User: The target is an Ldh family oxidoreductase from Salmonella enterica, possibly just one domain of it, and the binder is an antibody Fv.

Target: MKVAFEELKGAFYRVLRSRNIAEDTADACAEMFARTTESGVYSHGVNRFPRFIQQLDNGDIIPDAKPQRVTSLGAIEQWDAQRAIGNLTAKKMMDRAIELASDHGIGLVALRNANHWMRGGSYGWQAAEKGYIGICWTNSIARSE

Starting design: VH: EVQLVQSGAEVKKPGESLKISCKGSGYTFTLYQIHWVRQAPGQRLEWMGSINPNDGETAYNQKFKDRFVFSLDTSVSTAYLQISSLKAEDTAVYYCARVNVSALDYWGQGTTVTVSS VL: DIQMTQSPSSVSASVGDRVTITCSASQGDVLVINWYQQKPGKAPKLLIYHNNKLQSGVPSRFSGSGSGTDFTLTISSLQPEDFATYYCQYVHRSTLTFGGGTKLEIK

The predicted pose of the binder on its target:
């Protein structure tokens, strides 16, 4: 429901802003959690948000961290996420892979020191919306959540 | 305005127990962990542990996992530190503080505990 | 475990001086360091959070910097009210650790 979405996003945003998360980051993060909840994936939306806040407070997630490229070989890059916000980082890395694919016909980005992506399917749809095939995987059991 | 208000000073004898309260106001209490910090006279700050009001989950510094218990009453936005079997070395100031993204941004005024025979 | 060494343990300085206090980590991964001021008989007060961000109400003469294993708190022009003990702190896997403290005496 559109009304429920805007109310949920607003609540997430206010909590994130109370934690001194920058406005653009808080807006993007709140949107992703609200969309995941709206789509009915509650385990990675509204039900996951308290743990996300706990991870911020515990130092597992560093909200100001920015992913850093480690190596580049044509269409293939390796990046260090620096324990940045997982879902926002995964979105940025898929955008980068799409950019590489537009230049080379294929793009591949590997990521280390990453936090939970929340909804893994979001990034496949991100690629599909731009006319690409997106393939994603992660090691969810070994993560320090 | 965010405030953490602690219960008053305590003078106790060895073997007794006490319970320190820490009441939060001006914010949504269940959204922030409460951390307990000890400072013996003339000494450094020492982290004791934390409690998460959202689910009651605790974490204790190994040094404080005996005799020290964290608890909550979320209906009155209050965290508690209970110390049993008091010893002279428990003489210290005890602070509560709330965490905000790894930083302790608001602190209680401290509760001075004196344990002497 | 990451060990944090705060230095110096004490420093004596004059009003107007530039003062630098350091925290050094035993291992260099990405760390988030916070700084606190504690005046005698008072609760600690957050000064700098997340390495270099100034807490609301803290004078701009305070600044934080550093990366890797070395982090600093700088007071650019010491004022009489800056007499206090200063602590660094980090959190890792739900465990908070304070540095040993630096006592700043104004002379």
């Amino acid at each position: 429901m559109k009304v429920a979405f805007e109310e949920l996003k607003g609540a997430f945003y206010r909590v994130l802003r109370s934690r001194n998360i920058a406005e653009d980051t808080a807006d993007a993060c709140a949107e992703m959690f609200a969309r995941t909840t709206e789509s009915g994936v509650y385990s990675h939306g509204v039900n996951r948000f308290p743990r996300f806040i706990q991870q911020l407070d515990n130092g597992d997630i560093i909200p100001d961290a920015k992913p850093q490229r480690v190596t580049s070989l044509g269409a293939i890059e390796q990046w260090d996420a620096q324990r940045a916000i997982g879902n926002l980082t995964a979105k940025k890395m898929m955008d980068r892979a799409i950019e590489l694919a537009s230049d080379h016909g294929i793009g591949l980005v590997a990521l280390r020191n990453a936090n939970h992506w929340m909804r893994g399917g979001s990034y496949g749809w991100q690629a599909a919306e731009k006319g690409y095939i997106g393939i994603c995987w992660t090691n969810s059991i070994a993560r320090s959540e | 305005e965010v405030q953490l208000v602690q219960s008053g000073a305590e003078v106790k004898k060895p073997g007794e127990s006490l319970k320190i309260s820490c009441k939060g106001s001006g914010y949504t209490f269940t959204l922030y962990q409460i951390h307990w910090v000890r400072q013996a006279p003339g000494q450094r700050l020492e982290w004791m542990g934390s409690i998460n009001p959202n689910d009651g989950e605790t974490a204790y510094n190994q040094k404080f996992k005996d005799r020290f218990v964290f608890s909550l009453d979320t209906s009155v936005s209050t965290a508690y530190l209970q110390i049993s079997s008091l010893k002279a070395e428990d003489t210290a100031v005890y602070y509560c503080a709330r965490v905000n993204v790894s930083a302790l941004d608001y602190w209680g005024q401290g509760t001075t505990v004196t344990v002497s025979s | 475990d990451i060990q944090m060494t705060q230095s110096p343990s004490s420093v004596s300085a004059s009003v107007g001086d530039r003062v630098t206090i350091t925290c050094s980590a035993s291992q260099g991964d990405v760390l988030v360091i916070n700084w606190y001021q504690q005046k005698p008989g008072k609760a600690p007060k957050l000064l700098i959070y997340h390495n270099n961000k100034l807490q609301s109400g803290v004078p701009s003469r305070f600044s934080g910097s550093g990366s890797g294993t070395d982090f600093t708190l700088t007071i650019s022009s010491l004022q009489p009210e800056d007499f206090a003990t200063y602590y660094c702190q980090y959190v890792h896997r739900s465990t908070l650790t304070f540095g040993g403290g630096t006592k700043l005496e104004i002379k």

How does this design sit on the target?

Expert: All structures and effects here come from computational predictions of the interface, not from measurements. Numbering is sequential along each chain, rather than following an antibody scheme.

The heavy chain covers two helical stretches. Its Tyr32 and Asn100 meet target Ser18 and Arg19, its Gln33 hydrogen-bonds to target Asn58, and its CDR-H3 residues Val99, Val101 and Ser102 gather around target Asp57. The light chain also reaches Asn58, along with the target's loop residues Ile62, Asp64 and Arg83.

User: The first round changes heavy-chain Tyr32 to Phe and light-chain Tyr49 to Phe. Tyr32, in CDR-H1, hydrogen-bonds to target Ser18 and rests on Arg19, while framework Tyr49 lies against target Asn20. What happens?

Expert: The pair is predicted to be harmless, with no gain, so the starting design stays. Both rings keep their packing, which may be why it matters little that the Ser18 bond disappears, as does a backbone bond from heavy-chain Ser102 to target Asp57.

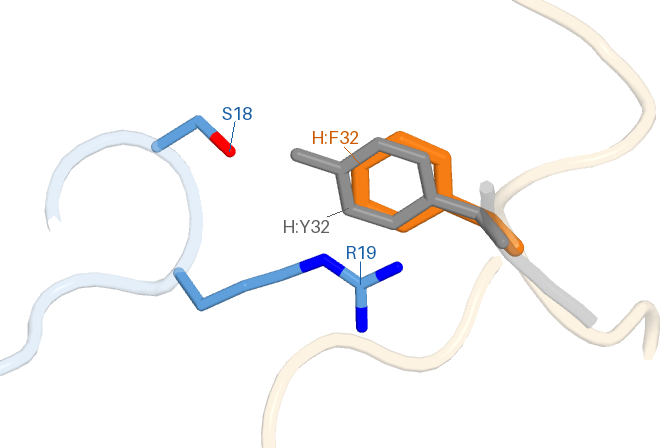
Heavy-chain Tyr32 to Phe beside target Ser18 and Arg19, with the old side chain gray, the new one orange and target residues blue. Dashes in these pictures mark polar contacts in a single prediction; the text counts only contacts that most of the models share.

User: Light-chain Ser94, in CDR-L3, packs against target Asn58 and hydrogen-bonds to it through both backbone and side chain. What about Ser94 to Thr?

Expert: The predicted effect is neutral, and the mutation is not kept. Thr loses the hydrogen bonds but still touches Asn58, suggesting that those bonds are dispensable.

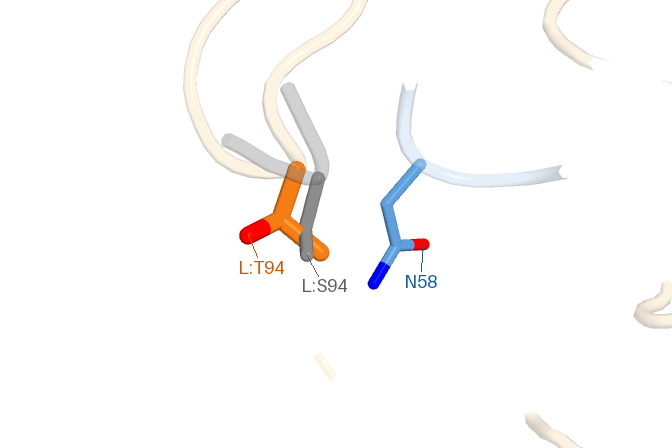
Light-chain Ser94 to Thr, with target Asn58.

User: Heavy-chain Asn100, in CDR-H3, bonds to the backbone of target Ser18 and sits against Arg19. How does Asn100 to Arg fare?

Expert: It is predicted to destabilize the complex severely and is dropped. No reliable binding arrangement emerges, so there are no new contacts to read. A long, positive side chain plausibly crowds this spot and repels Arg19.

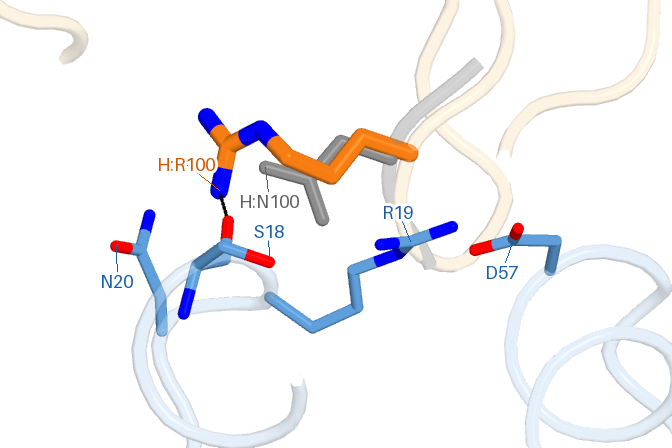
Heavy-chain Asn100 to Arg, with target Ser18, Arg19, Asn20 and Asp57.

User: Next come heavy-chain Gln33 to Glu and light-chain His92 to Thr. Gln33, in CDR-H1, hydrogen-bonds to target Asn58, which His92, in CDR-L3, only grazes.

Expert: Together they are predicted to be very harmful, and both are discarded. The antibody's placement becomes too uncertain to interpret. Glu might put an unwelcome negative charge near target Asp57, but neither mutation can be blamed separately.

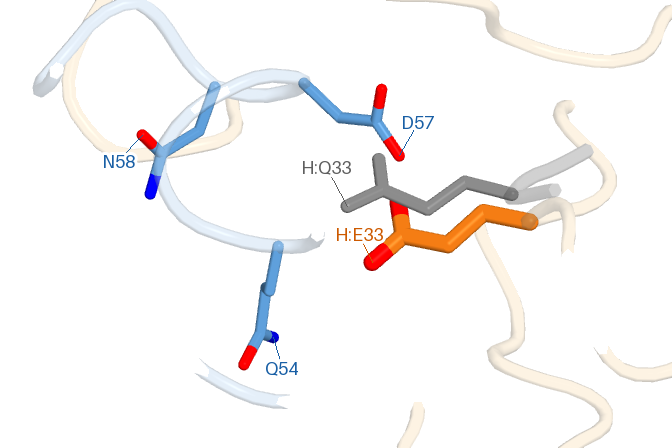
Heavy-chain Gln33 to Glu, with target Gln54, Asp57 and Asn58.

User: What about light-chain Val32 to Tyr with light-chain His92 to Arg? Val32, in CDR-L1, rests on target Ile62, and His92 again just brushes Asn58.

Expert: This combination is predicted to stabilize the complex and becomes the best design so far. Tyr32 spreads across target Ile62, Pro63 and Asp64 and hydrogen-bonds to Asp64. Arg92 forms a salt bridge with target Asp60 and a backbone bond with Asn58, though it also lies against the like-charged Arg83. Neighboring light-chain residues gain contacts, while a few others fade, including heavy-chain Asn100's bond to Ser18. Fuller coverage of the target's acidic loop probably explains the gain, which belongs to the pair.

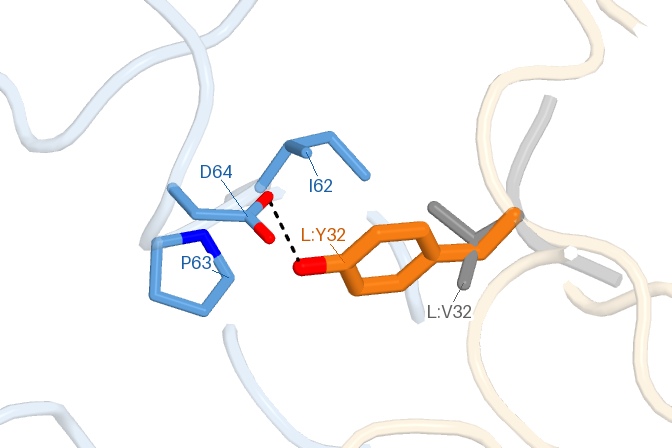
Light-chain Val32 to Tyr, with target Ile62, Pro63 and Asp64.

User: Heavy-chain Asp55, in CDR-H2, has no consistent contact with the target. What does Asp55 to Asn do?

Expert: The prediction hardly moves, so Asp stays. Asn only skims target Gln54, and the position seems too peripheral for its charge to matter.

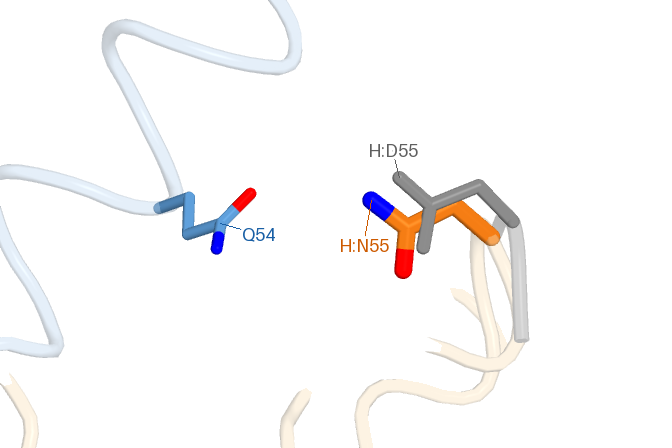
Heavy-chain Asp55 to Asn, with target Gln54.

User: Now take light-chain Leu31 to Asn and light-chain Arg92 to Val. Leu31, in CDR-L1, lies against target Ile62 and Arg83, and Arg92 has the contacts with Asn58, Asp60 and Arg83.

Expert: These are predicted to be harmless but no improvement, and neither is carried forward. Asn31 stays against Ile62 and hydrogen-bonds to Arg83, and heavy-chain Asn100 regains its Ser18 bond. Val92 loses steady contact, and several nearby backbone bonds go. Either the gains offset the losses, or the Asp60 salt bridge contributes little.

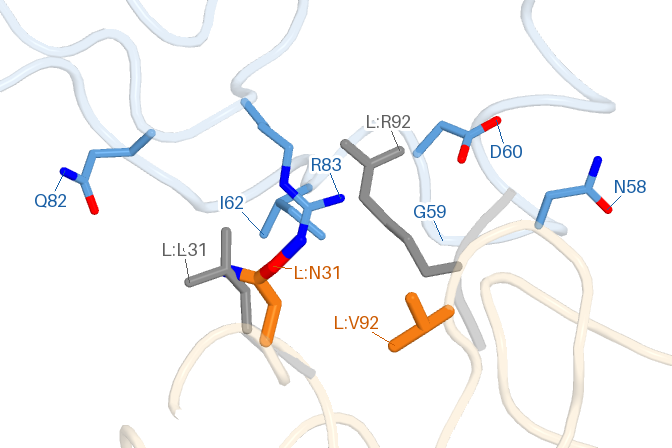
Light-chain Leu31 to Asn and Arg92 to Val, with target Asn58, Gly59, Asp60, Ile62, Gln82 and Arg83.

User: Light-chain Tyr49 now only grazes target Asn20. What comes of Tyr49 to Phe on its own?

Expert: It is predicted to leave the complex about as stable, and Tyr remains. Phe makes no lasting contact, although heavy-chain Asn100's bond to Ser18 reappears. This hydroxyl apparently adds little.

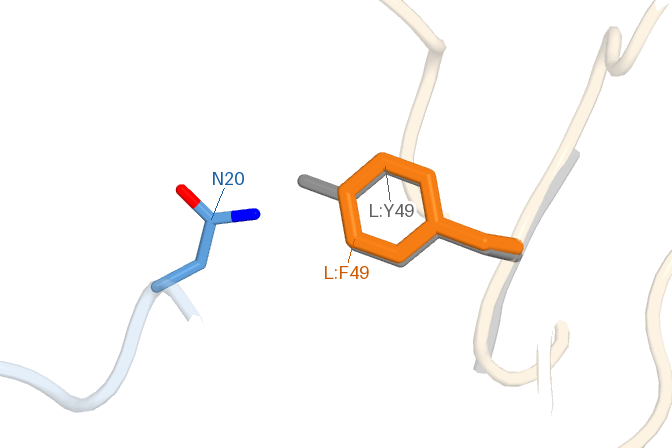
Light-chain Tyr49 to Phe, with target Asn20.

User: Heavy-chain Leu31, in CDR-H1, hydrogen-bonds to target Arg19 through its backbone. How about Leu31 to Glu?

Expert: Glu is predicted to be helpful and joins the best design so far. It keeps the backbone bond and adds a salt bridge with target Arg14. The likely reason is that an acidic side chain complements this arginine-bearing helix in a way Leu cannot.

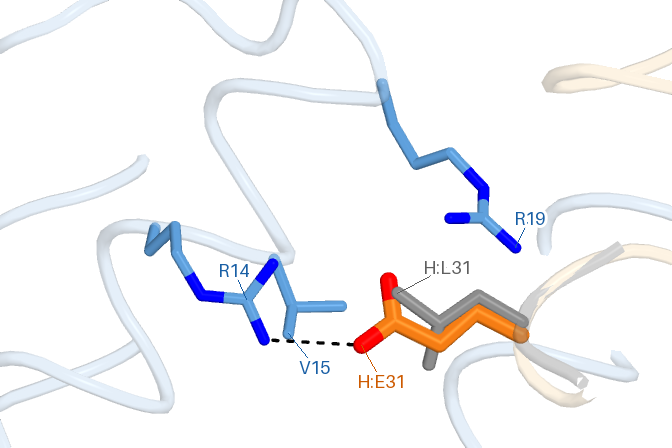
Heavy-chain Leu31 to Glu, with target Arg14, Val15 and Arg19.

User: In this updated design, heavy-chain Asn100 bonds to the target's Ser18 backbone and touches Arg19. What does Asn100 to Arg do here?

Expert: Once more it is predicted to be strongly harmful, and Asn stays. The complex again settles into no dependable arrangement. The same result in two backgrounds suggests a local problem of size or charge.

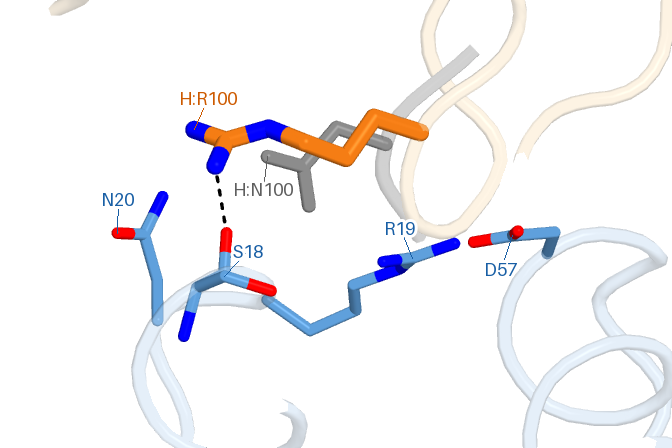
Heavy-chain Asn100 to Arg, with target Ser18, Arg19, Asn20 and Asp57.

User: Consider light-chain Tyr32 to Lys with light-chain Arg93 to Asn. Tyr32 covers target Ile62, Pro63 and Asp64 and bonds to Asp64. Arg93, in CDR-L3, makes backbone bonds to target Asn58 and Asp60.

Expert: The pair is predicted to destabilize the complex and is set aside. Lys32 touches Ile62 and forms a salt bridge with Asp64 but leaves Pro63, while Asn93 scarcely reaches its partners. Light-chain Ser94 picks up contacts with Asn58, yet the salt bridges to target Arg14 and Asp60 vanish, as does heavy-chain Tyr32's bond to Ser18. A charge pair may be a poor substitute for a broad ring, though Asn93 could also be responsible.

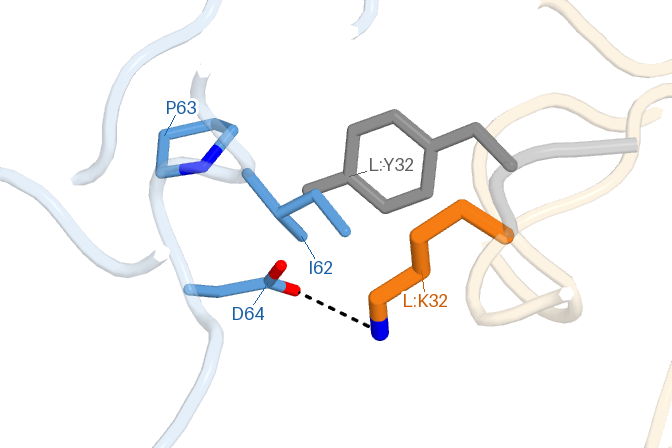
Light-chain Tyr32 to Lys, with target Ile62, Pro63 and Asp64.

User: Light-chain Leu31 makes only glancing contact with target Arg83 at this stage. What about Leu31 to Lys?

Expert: The mutation is predicted to stabilize the complex, giving a new best design so far. Lys lies along target Ile62 and Gln82 and hydrogen-bonds to Gln82. Its long stem and terminal amine probably allow a reach that Leu and Asn lack.

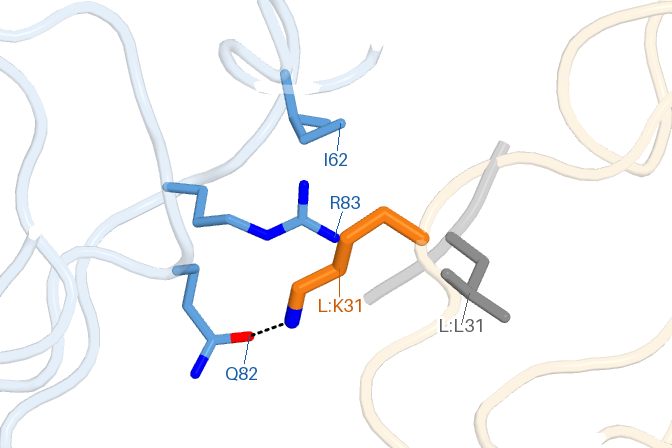
Light-chain Leu31 to Lys, with target Ile62, Gln82 and Arg83.

User: Next are heavy-chain Tyr32 to His and light-chain Tyr49 to Leu. The former tyrosine bonds to target Ser18 and rests on Arg19, and the latter brushes Asn20.

Expert: They are predicted to be harmful, so both tyrosines stay. His32 hydrogen-bonds to Arg19 instead of packing against it, and Leu49 has no steady partner. The Arg14 salt bridge and both heavy-chain bonds to Ser18 are lost. Since Phe is tolerated at heavy-chain 32, a six-membered ring against Arg19 may be what counts, but Leu49's share is unknown.

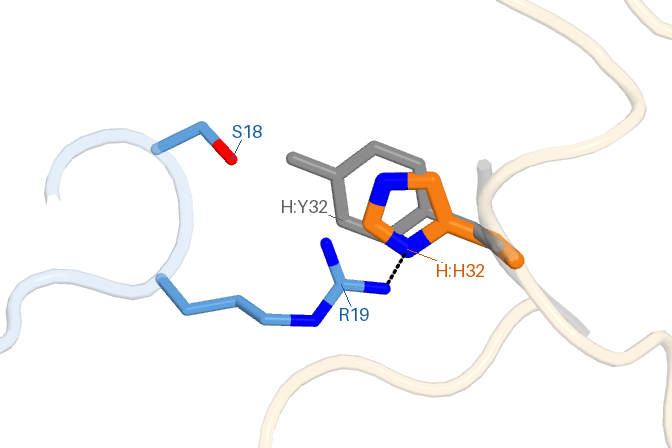
Heavy-chain Tyr32 to His, with target Ser18 and Arg19.

User: Light-chain Lys31 touches target Ile62 and Gln82 and bonds to Gln82. What happens with Lys31 to Glu?

Expert: Reversing the charge is predicted to destabilize the complex, and Lys is retained. Glu keeps Ile62 but loses Gln82, and forms no salt bridge with the nearby Arg83. That supports the inference that reaching Gln82 is what helps.

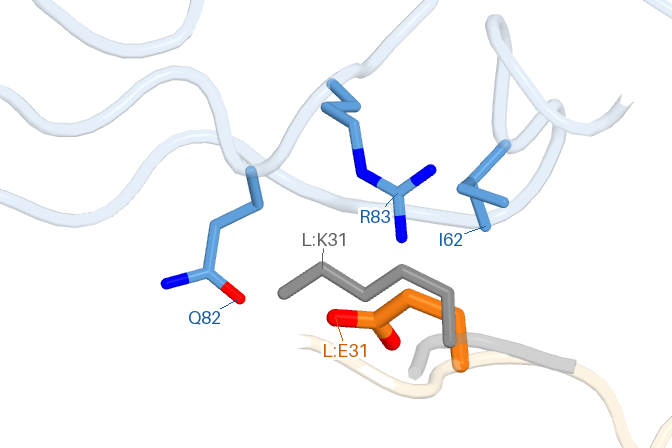
Light-chain Lys31 to Glu, with target Ile62, Gln82 and Arg83.

User: Which design is best overall?

Expert: It carries heavy-chain Leu31 to Glu, plus light-chain Leu31 to Lys, Val32 to Tyr and His92 to Arg. It is predicted to be far better than the starting design, with moderate confidence in the modelled interface.

Final design: VH: EVQLVQSGAEVKKPGESLKISCKGSGYTFTEYQIHWVRQAPGQRLEWMGSINPNDGETAYNQKFKDRFVFSLDTSVSTAYLQISSLKAEDTAVYYCARVNVSALDYWGQGTTVTVSS VL: DIQMTQSPSSVSASVGDRVTITCSASQGDVKYINWYQQKPGKAPKLLIYHNNKLQSGVPSRFSGSGSGTDFTLTISSLQPEDFATYYCQYVRRSTLTFGGGTKLEIK

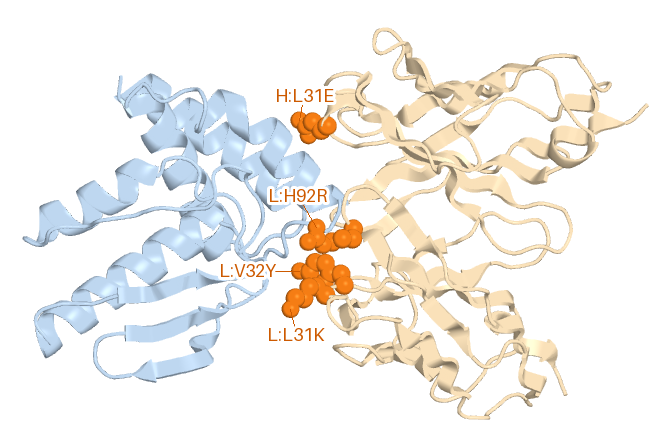
The whole final complex, with the target pale blue, the binder pale orange and side chains that differ from the start as orange spheres.

User: So what does this target want from a binder?

Expert: Against the helix bearing target Arg14, Ser18 and Arg19, the predictions favor acidic Glu at heavy-chain 31, Tyr or Phe at heavy-chain 32, and compact, neutral Asn at heavy-chain 100. Around target Asp57 and Asn58, the best design keeps heavy-chain Gln33, Val99, Val101 and Ser102, though none is varied alone.

Over the target's loops, the predictions favor Lys at light-chain 31 to reach Gln82, and Tyr at light-chain 32 to cover Ile62 through Asp64. That Tyr arrives with light-chain Arg92, whose own contribution is uncertain. Conservative swaps at heavy-chain 55 and light-chain 49 and 94 make little predicted difference.

The predictions argue most clearly against Arg at heavy-chain 100, and also against replacing light-chain Lys31 with Glu. They disfavor three pairs as well: heavy-chain Glu33 with light-chain Thr92, light-chain Lys32 with Asn93, and heavy-chain His32 with light-chain Leu49.